Substitutions in a nanobody designed against an integron gene cassette protein

The target was a bacterial integron gene cassette protein, or possibly one domain of it. Its binding site comprised several strands and nearby loops, presenting histidines, prolines, glycines and aliphatic side chains. All structures and outcomes described here were predicted by computation, and none was measured experimentally.

Target sequence: MEQYISVYTRQQAIEDGFLVAINSLSSKLDGLAKEHYKHPICFTSALWTVVDKAVKNEKWLNDLEGVIHDILWMSRAYKTHLSPSAVHFTVIITGAGRKRNHILELHVHGGDQGEPVITIGYPEDF

Starting nanobody sequence: DVQLVESGGGLVQAGGSLRLSCAASGFTFSEYNMYWGRQAPGKGREWVSFINWKESDIAYASSVKGRFTISRDNAKNTLYLQMNNLKPEDTALYYCAKDDTITSGGDFFSWGQGTQVTVSS

A model of the two together, with the target as the first chain:
Amino acid sequence: MEQYISVYTRQQAIEDGFLVAINSLSSKLDGLAKEHYKHPICFTSALWTVVDKAVKNEKWLNDLEGVIHDILWMSRAYKTHLSPSAVHFTVIITGAGRKRNHILELHVHGGDQGEPVITIGYPEDF
Amino acid sequence: DVQLVESGGGLVQAGGSLRLSCAASGFTFSEYNMYWGRQAPGKGREWVSFINWKESDIAYASSVKGRFTISRDNAKNTLYLQMNNLKPEDTALYYCAKDDTITSGGDFFSWGQGTQVTVSS
């Protein structure tokens, strides 16, 4: 078997839990994601932890599709460009701790097969 | 408006090389991520390679890694694909694409007419 001396791949990051592939979670989430962007979308594990915590907090009536929708909507509607391939935006996420305003970045970059892909996370994740 | 014109295709024997060019106009080329894609007869389009606007992020399809090299010349508004050790499986219409994902409202690709690459055994 040929031993590759290669760069850590996006697929490996998904398998290791550093990225969460939104389009792969369900057909409903794939549809939701495609309403906003035609490219596959991953959230960083740091962002996913916040999303998951918000959805599981019974005090707040968040649902997964709603939280993801809000993130994707704000990335389009109220963005500031960082570069030709990156934007930052703010979204309100309740139920994941005291701080409700989350400053996030969206980056468009090349996937493992040279395809366009999107990663959304906190500035420190990039 | 936006124009992407590919050239450099042709008929080549397996093991040979070709260099594709994509001449871009109608937009500020140096500000955009660019892609190469290809479409074999009777198949859907597949992505081949990616290069970001400042040339710091480059990716390839696994089928072409080590054989193909993407590059750009922002001063000449031209994207390139150097294809070495060509195989019959590389036979396809090759096209370049401009990424509009975050700069245009809903149309995230513009692409050219393509240039035909045919690899004989």

Residues were numbered sequentially along each chain, not by an antibody scheme. Each variant carried two substitutions in the working design, the best nanobody up to that point.

(1) W53V/A59G scored below the starting design. In CDR2, W53 had rested against target S83 and P84, and A59 against target G110. Both substitutions removed nonpolar surface, which probably loosened this packing, but the variant could not be placed reliably on the target.

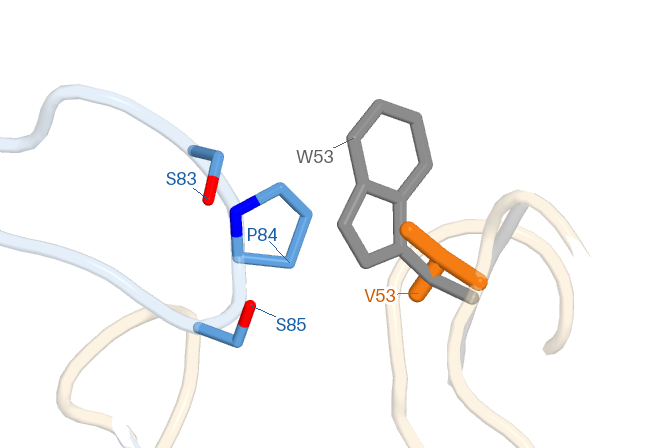
W53V overlaid on the earlier pose, with the old side chain in gray, the new one in orange and target S83, P84 and S85 in blue. Here and below, any dashes link polar atoms that lie close in one sampled model; some don't hold up in repeat predictions, and the text doesn't count them.

(2) N33Y/T101L was predicted to impair binding severely. N33 in CDR1 had only grazed target S85 and V108, whereas T101 in CDR3 had packed against target Y37, H39 and V108 and hydrogen-bonded to H39. No dependable pose emerged. Loss of the threonine hydroxyl and added bulk at either position were plausible causes.

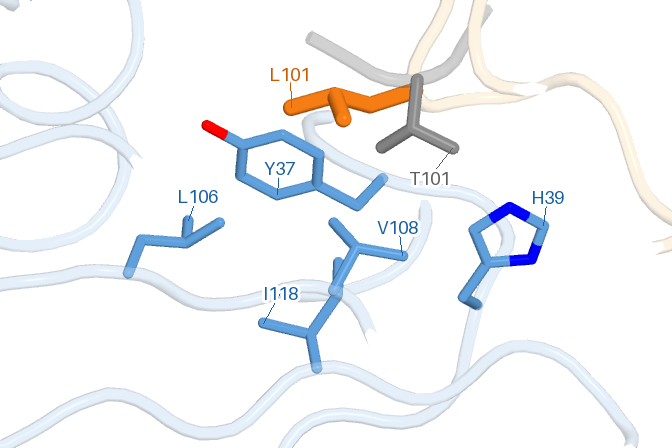
T101L among target Y37, H39, L106, V108 and I118.

(3) N33S/Y35T was far inferior by the score. Both CDR1 side chains became smaller, and the binding mode was uncertain. Y35 had lain against target P116, which threonine may have been too short to reach.

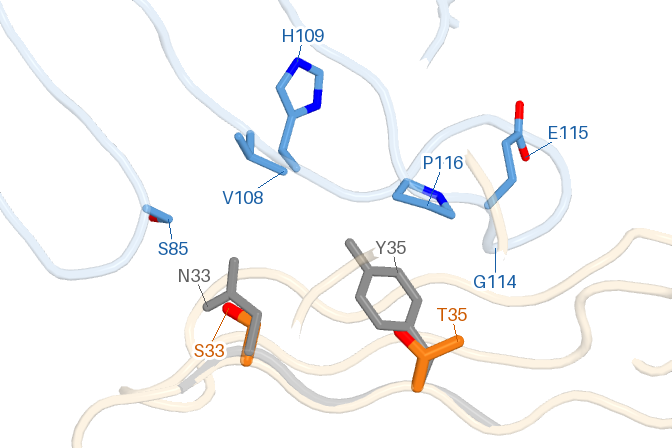
N33S/Y35T overlaid on the earlier pose, near target S85, V108 and P116.

(4) E31M/T101W was predicted to be very harmful. E31 in CDR1 had merely brushed target P84, so the likelier cause was tryptophan at the closely packed position 101. Without a reliable pose, such crowding remained an inference.

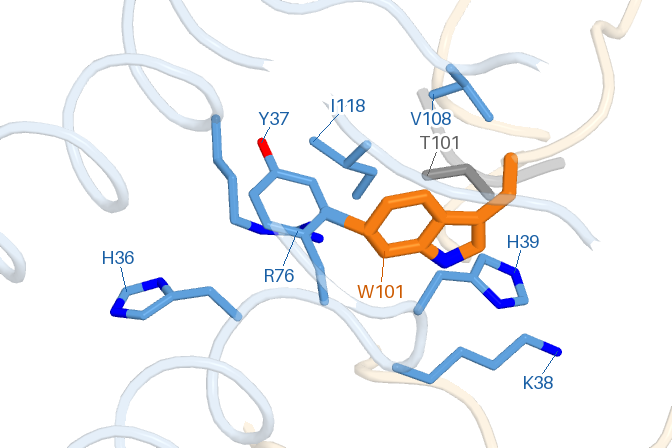
T101W with target Y37, K38, H39, V108 and I118.

(5) W53Y/D99N scored far below the working design. Tyrosine offered a smaller ring to target S83 and P84, while asparagine removed a CDR3 charge that had lightly touched target H39 and V108. The new contacts were unresolved, and the old ones did not readily explain so large a drop.

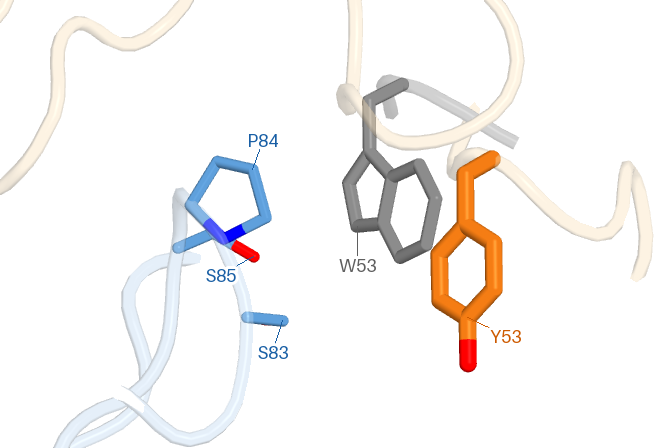
W53Y beside target S83, P84 and S85.

(6) T101W/F108W was predicted to diminish binding. Both CDR3 residues had contacted target H39, and F108 had also met target K38. Two tryptophans may have crowded this loop, although no trustworthy pose was available to show it or to explain why the loss was milder than in variant 4.

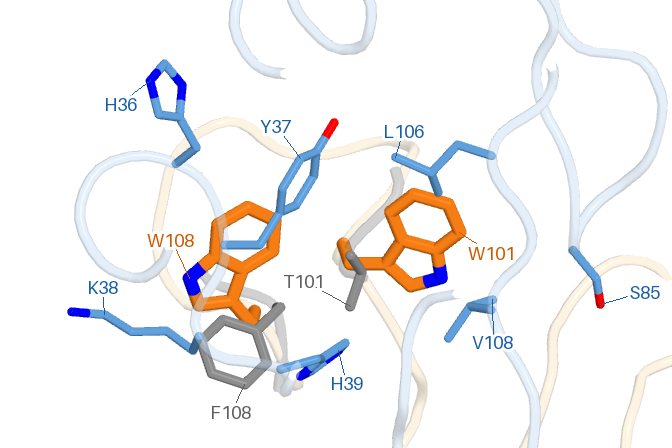
T101W/F108W near target H36, Y37, K38 and H39.

(7) E31K/I102S was inferior by the score. I102 in CDR3 had packed against target H81 and the stretch from P84 to V87, with its backbone hydrogen-bonded to target K79. The variant's placement was uncertain. Small, polar serine presumably covered this patch poorly, though the charge reversal at position 31 could also have mattered.

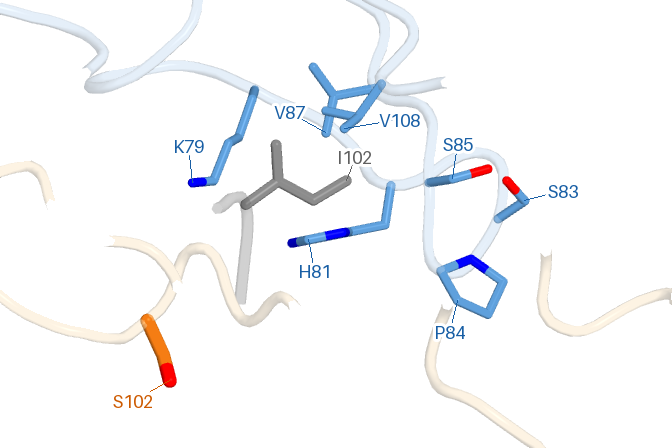
I102S overlaid on the earlier pose, with target K79, H81, P84 and V87.

(8) F50T/T101S was predicted to diminish binding sharply. F50 in CDR2 had covered target H109 and G110, where glycine leaves the backbone accessible to a flat ring. Serine at position 101 kept a hydroxyl but lacked threonine's methyl group. Packing may therefore have suffered at both positions, and no credible complex was obtained.

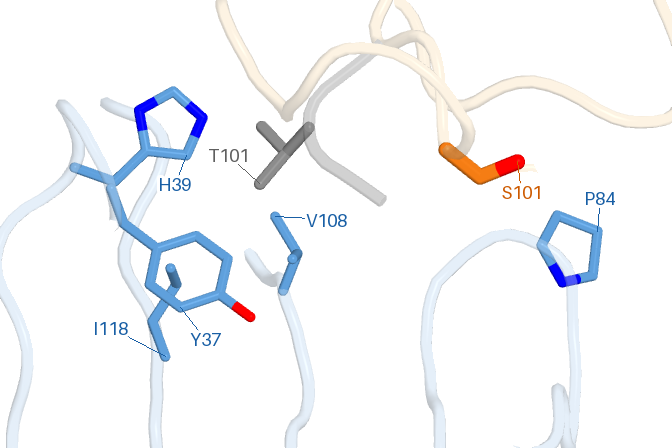
T101S overlaid on the earlier pose, with target Y37, H39, V108 and I118.

(9) A59L/F109L scored far below the working design. A59 had sat against target G110, perhaps leaving no room for leucine. F109 in CDR3 had contacted target H39 and P116, whose rings suit an aromatic partner. The model was too uncertain to distinguish crowding from lost packing.

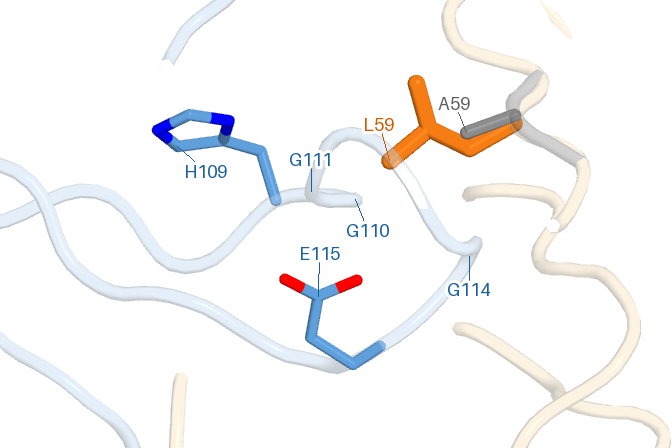
A59L overlaid on the earlier pose, near target H109, G110 and G111.

(10) Y35I/N52G was predicted to improve binding and became the working design. I35 retained the contact with target P116, and position 52 in CDR2 had no stable target contact before or after. The gains appeared elsewhere: F50 reached target P116, W53 hydrogen-bonded to target S85, and D57 packed against target H109. The smaller residues may have let CDR2 settle closer, but neither substitution could be credited alone.

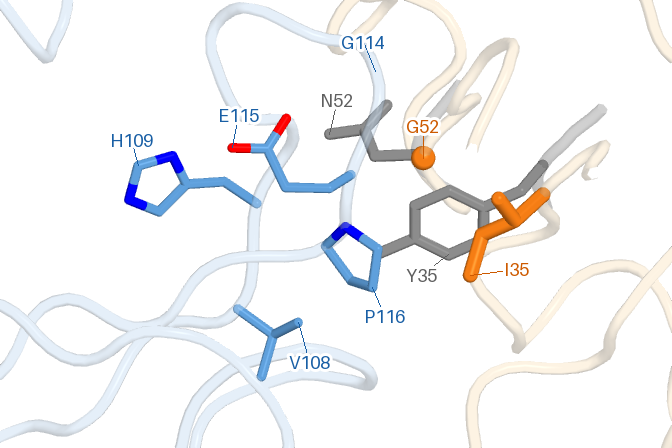
Y35I/N52G with target V108, H109, G114, E115 and P116.

(11) F50S/F109W was far inferior to the new working design by the score. F50 had spanned target H109, G110, G114 and P116, a surface that serine was unlikely to cover. Tryptophan may also have fitted poorly against target H39 and P116, although its position could not be established.

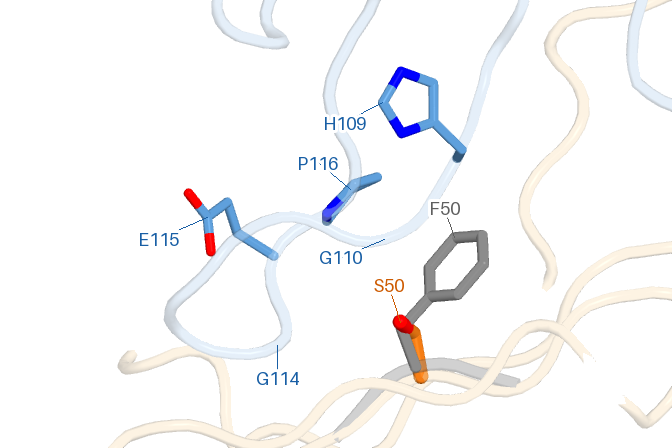
F50S overlaid on the earlier pose, with target H109, G110, G114 and P116.

(12) D57H/I102N was predicted to impair binding greatly. D57 in CDR2 had contacted target H109 and hydrogen-bonded to the backbone of target G110, a role well suited to a carboxylate. Histidine may have broken that bond, while asparagine made position 102 polar where isoleucine had met target H81, A86 and V87. No reliable pose resulted.

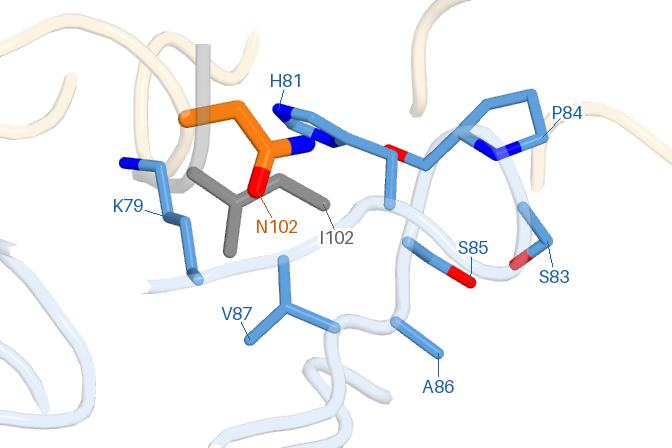
I102N overlaid on the earlier pose, near target H81, S85, A86 and V87.

(13) I102E/D107Q was predicted to be highly harmful. D107 in CDR3 had packed against target K38 and hydrogen-bonded to its backbone. The new contacts were undetermined, but removing a negative charge beside this lysine and partly burying one at position 102 could both have been costly.

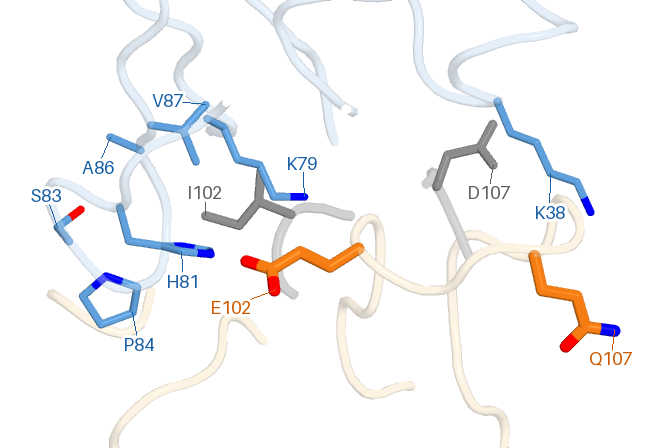
I102E/D107Q overlaid on the earlier pose, with target K38, K79, H81 and V87.

(14) F50Y/D107T scored far below the working design. Tyrosine added only a hydroxyl, which may have lacked room or a bonding partner near target G110 and P116. Threonine also removed the carboxylate beside target K38, and the poorly defined complex left either explanation open.

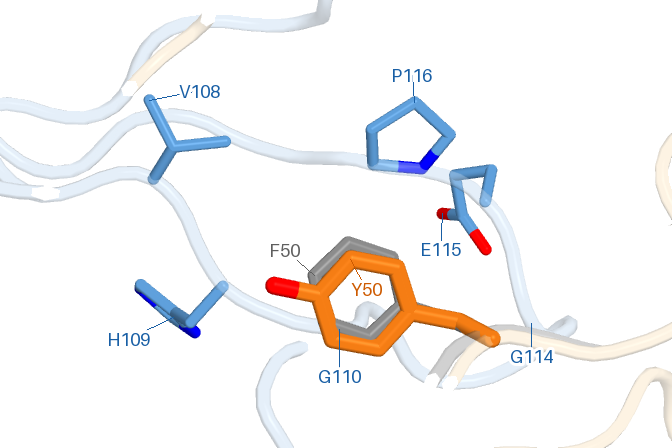
F50Y overlaid on the earlier pose, near target H109, G110, G114 and P116.

(15) I35V/I102R was predicted to diminish binding substantially. Valine shortened the side chain facing target P116, and arginine introduced a long, charged group where I102 had packed. The variant had no convincing pose. Together with variants 7, 12 and 13, it suggested a nonpolar preference at position 102, although that position was never changed alone.

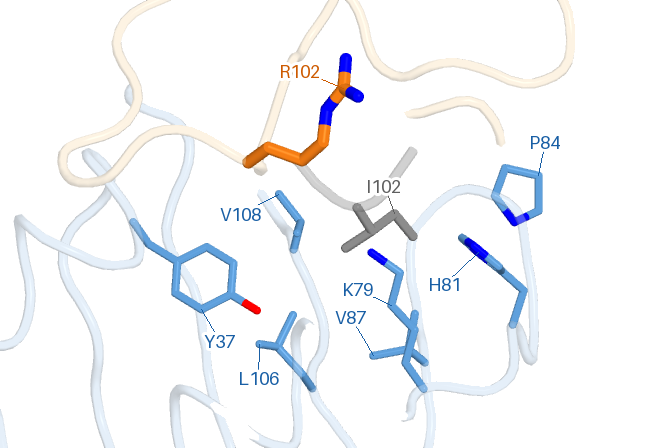
I102R overlaid on the earlier pose, with target K79, H81, P84 and V87.

(16) S56D/F108D was predicted to boost binding and was carried forward. F108, which touched the target in the starting design, had no stable contact in the working design. D108 packed against target K38 and H39 and hydrogen-bonded to the K38 backbone, possibly aided by the lysine's positive charge. Position 56 in CDR2 made no persistent contact as either residue, and I35 lost its contact with target P116. The contacts pointed toward D108, but its effect was not separated from that of D56.

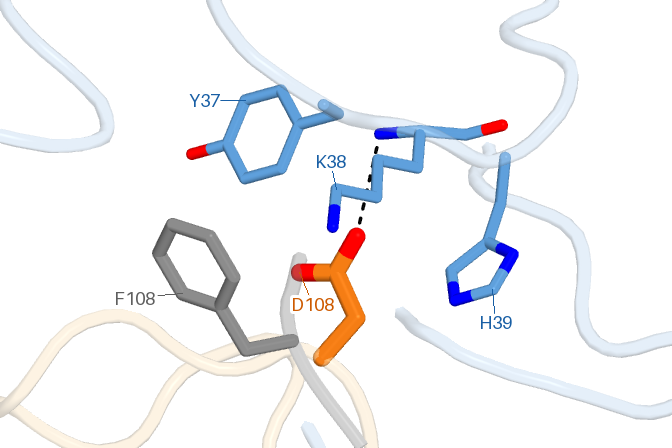
F108D beside target Y37, K38 and H39.

The best design carried Y35I/N52G/S56D/F108D and scored far above the starting nanobody. Its interface was predicted with moderate confidence.

Final nanobody sequence: DVQLVESGGGLVQAGGSLRLSCAASGFTFSEYNMIWGRQAPGKGREWVSFIGWKEDDIAYASSVKGRFTISRDNAKNTLYLQMNNLKPEDTALYYCAKDDTITSGGDDFSWGQGTQVTVSS

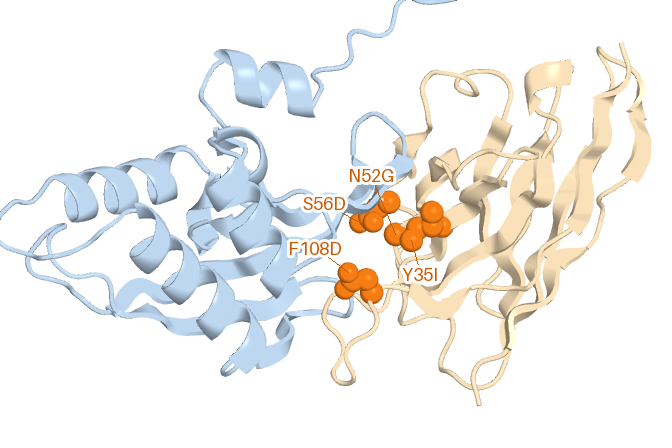
The final complex, with the target in pale blue, the nanobody in pale orange and side chains differing from the start as orange spheres.

Because substitutions were paired, preferences at single positions remained inferences. In CDR3, the predictions favored a compact hydroxyl-bearing residue at 101 for target H39, an aliphatic residue at 102 for target H81 and V87, an acidic residue at 108 beside target K38, and phenylalanine at 109 against target H39 and P116. In CDR2, they favored phenylalanine at 50, aspartate at 57 and alanine at 59 around target H109 and G110, with tryptophan at 53 over target S83 to S85. Isoleucine at 35 with glycine at 52 appeared to support this arrangement. Framework W47 packed against target E115 and P116, and A61 and S62 hydrogen-bonded to target Q113, but these were never varied. The predictions argued against bulk at 101, polar or charged groups at 102, smaller or more polar residues at 50 and 53, and removal of the carboxylates at 57 and 107.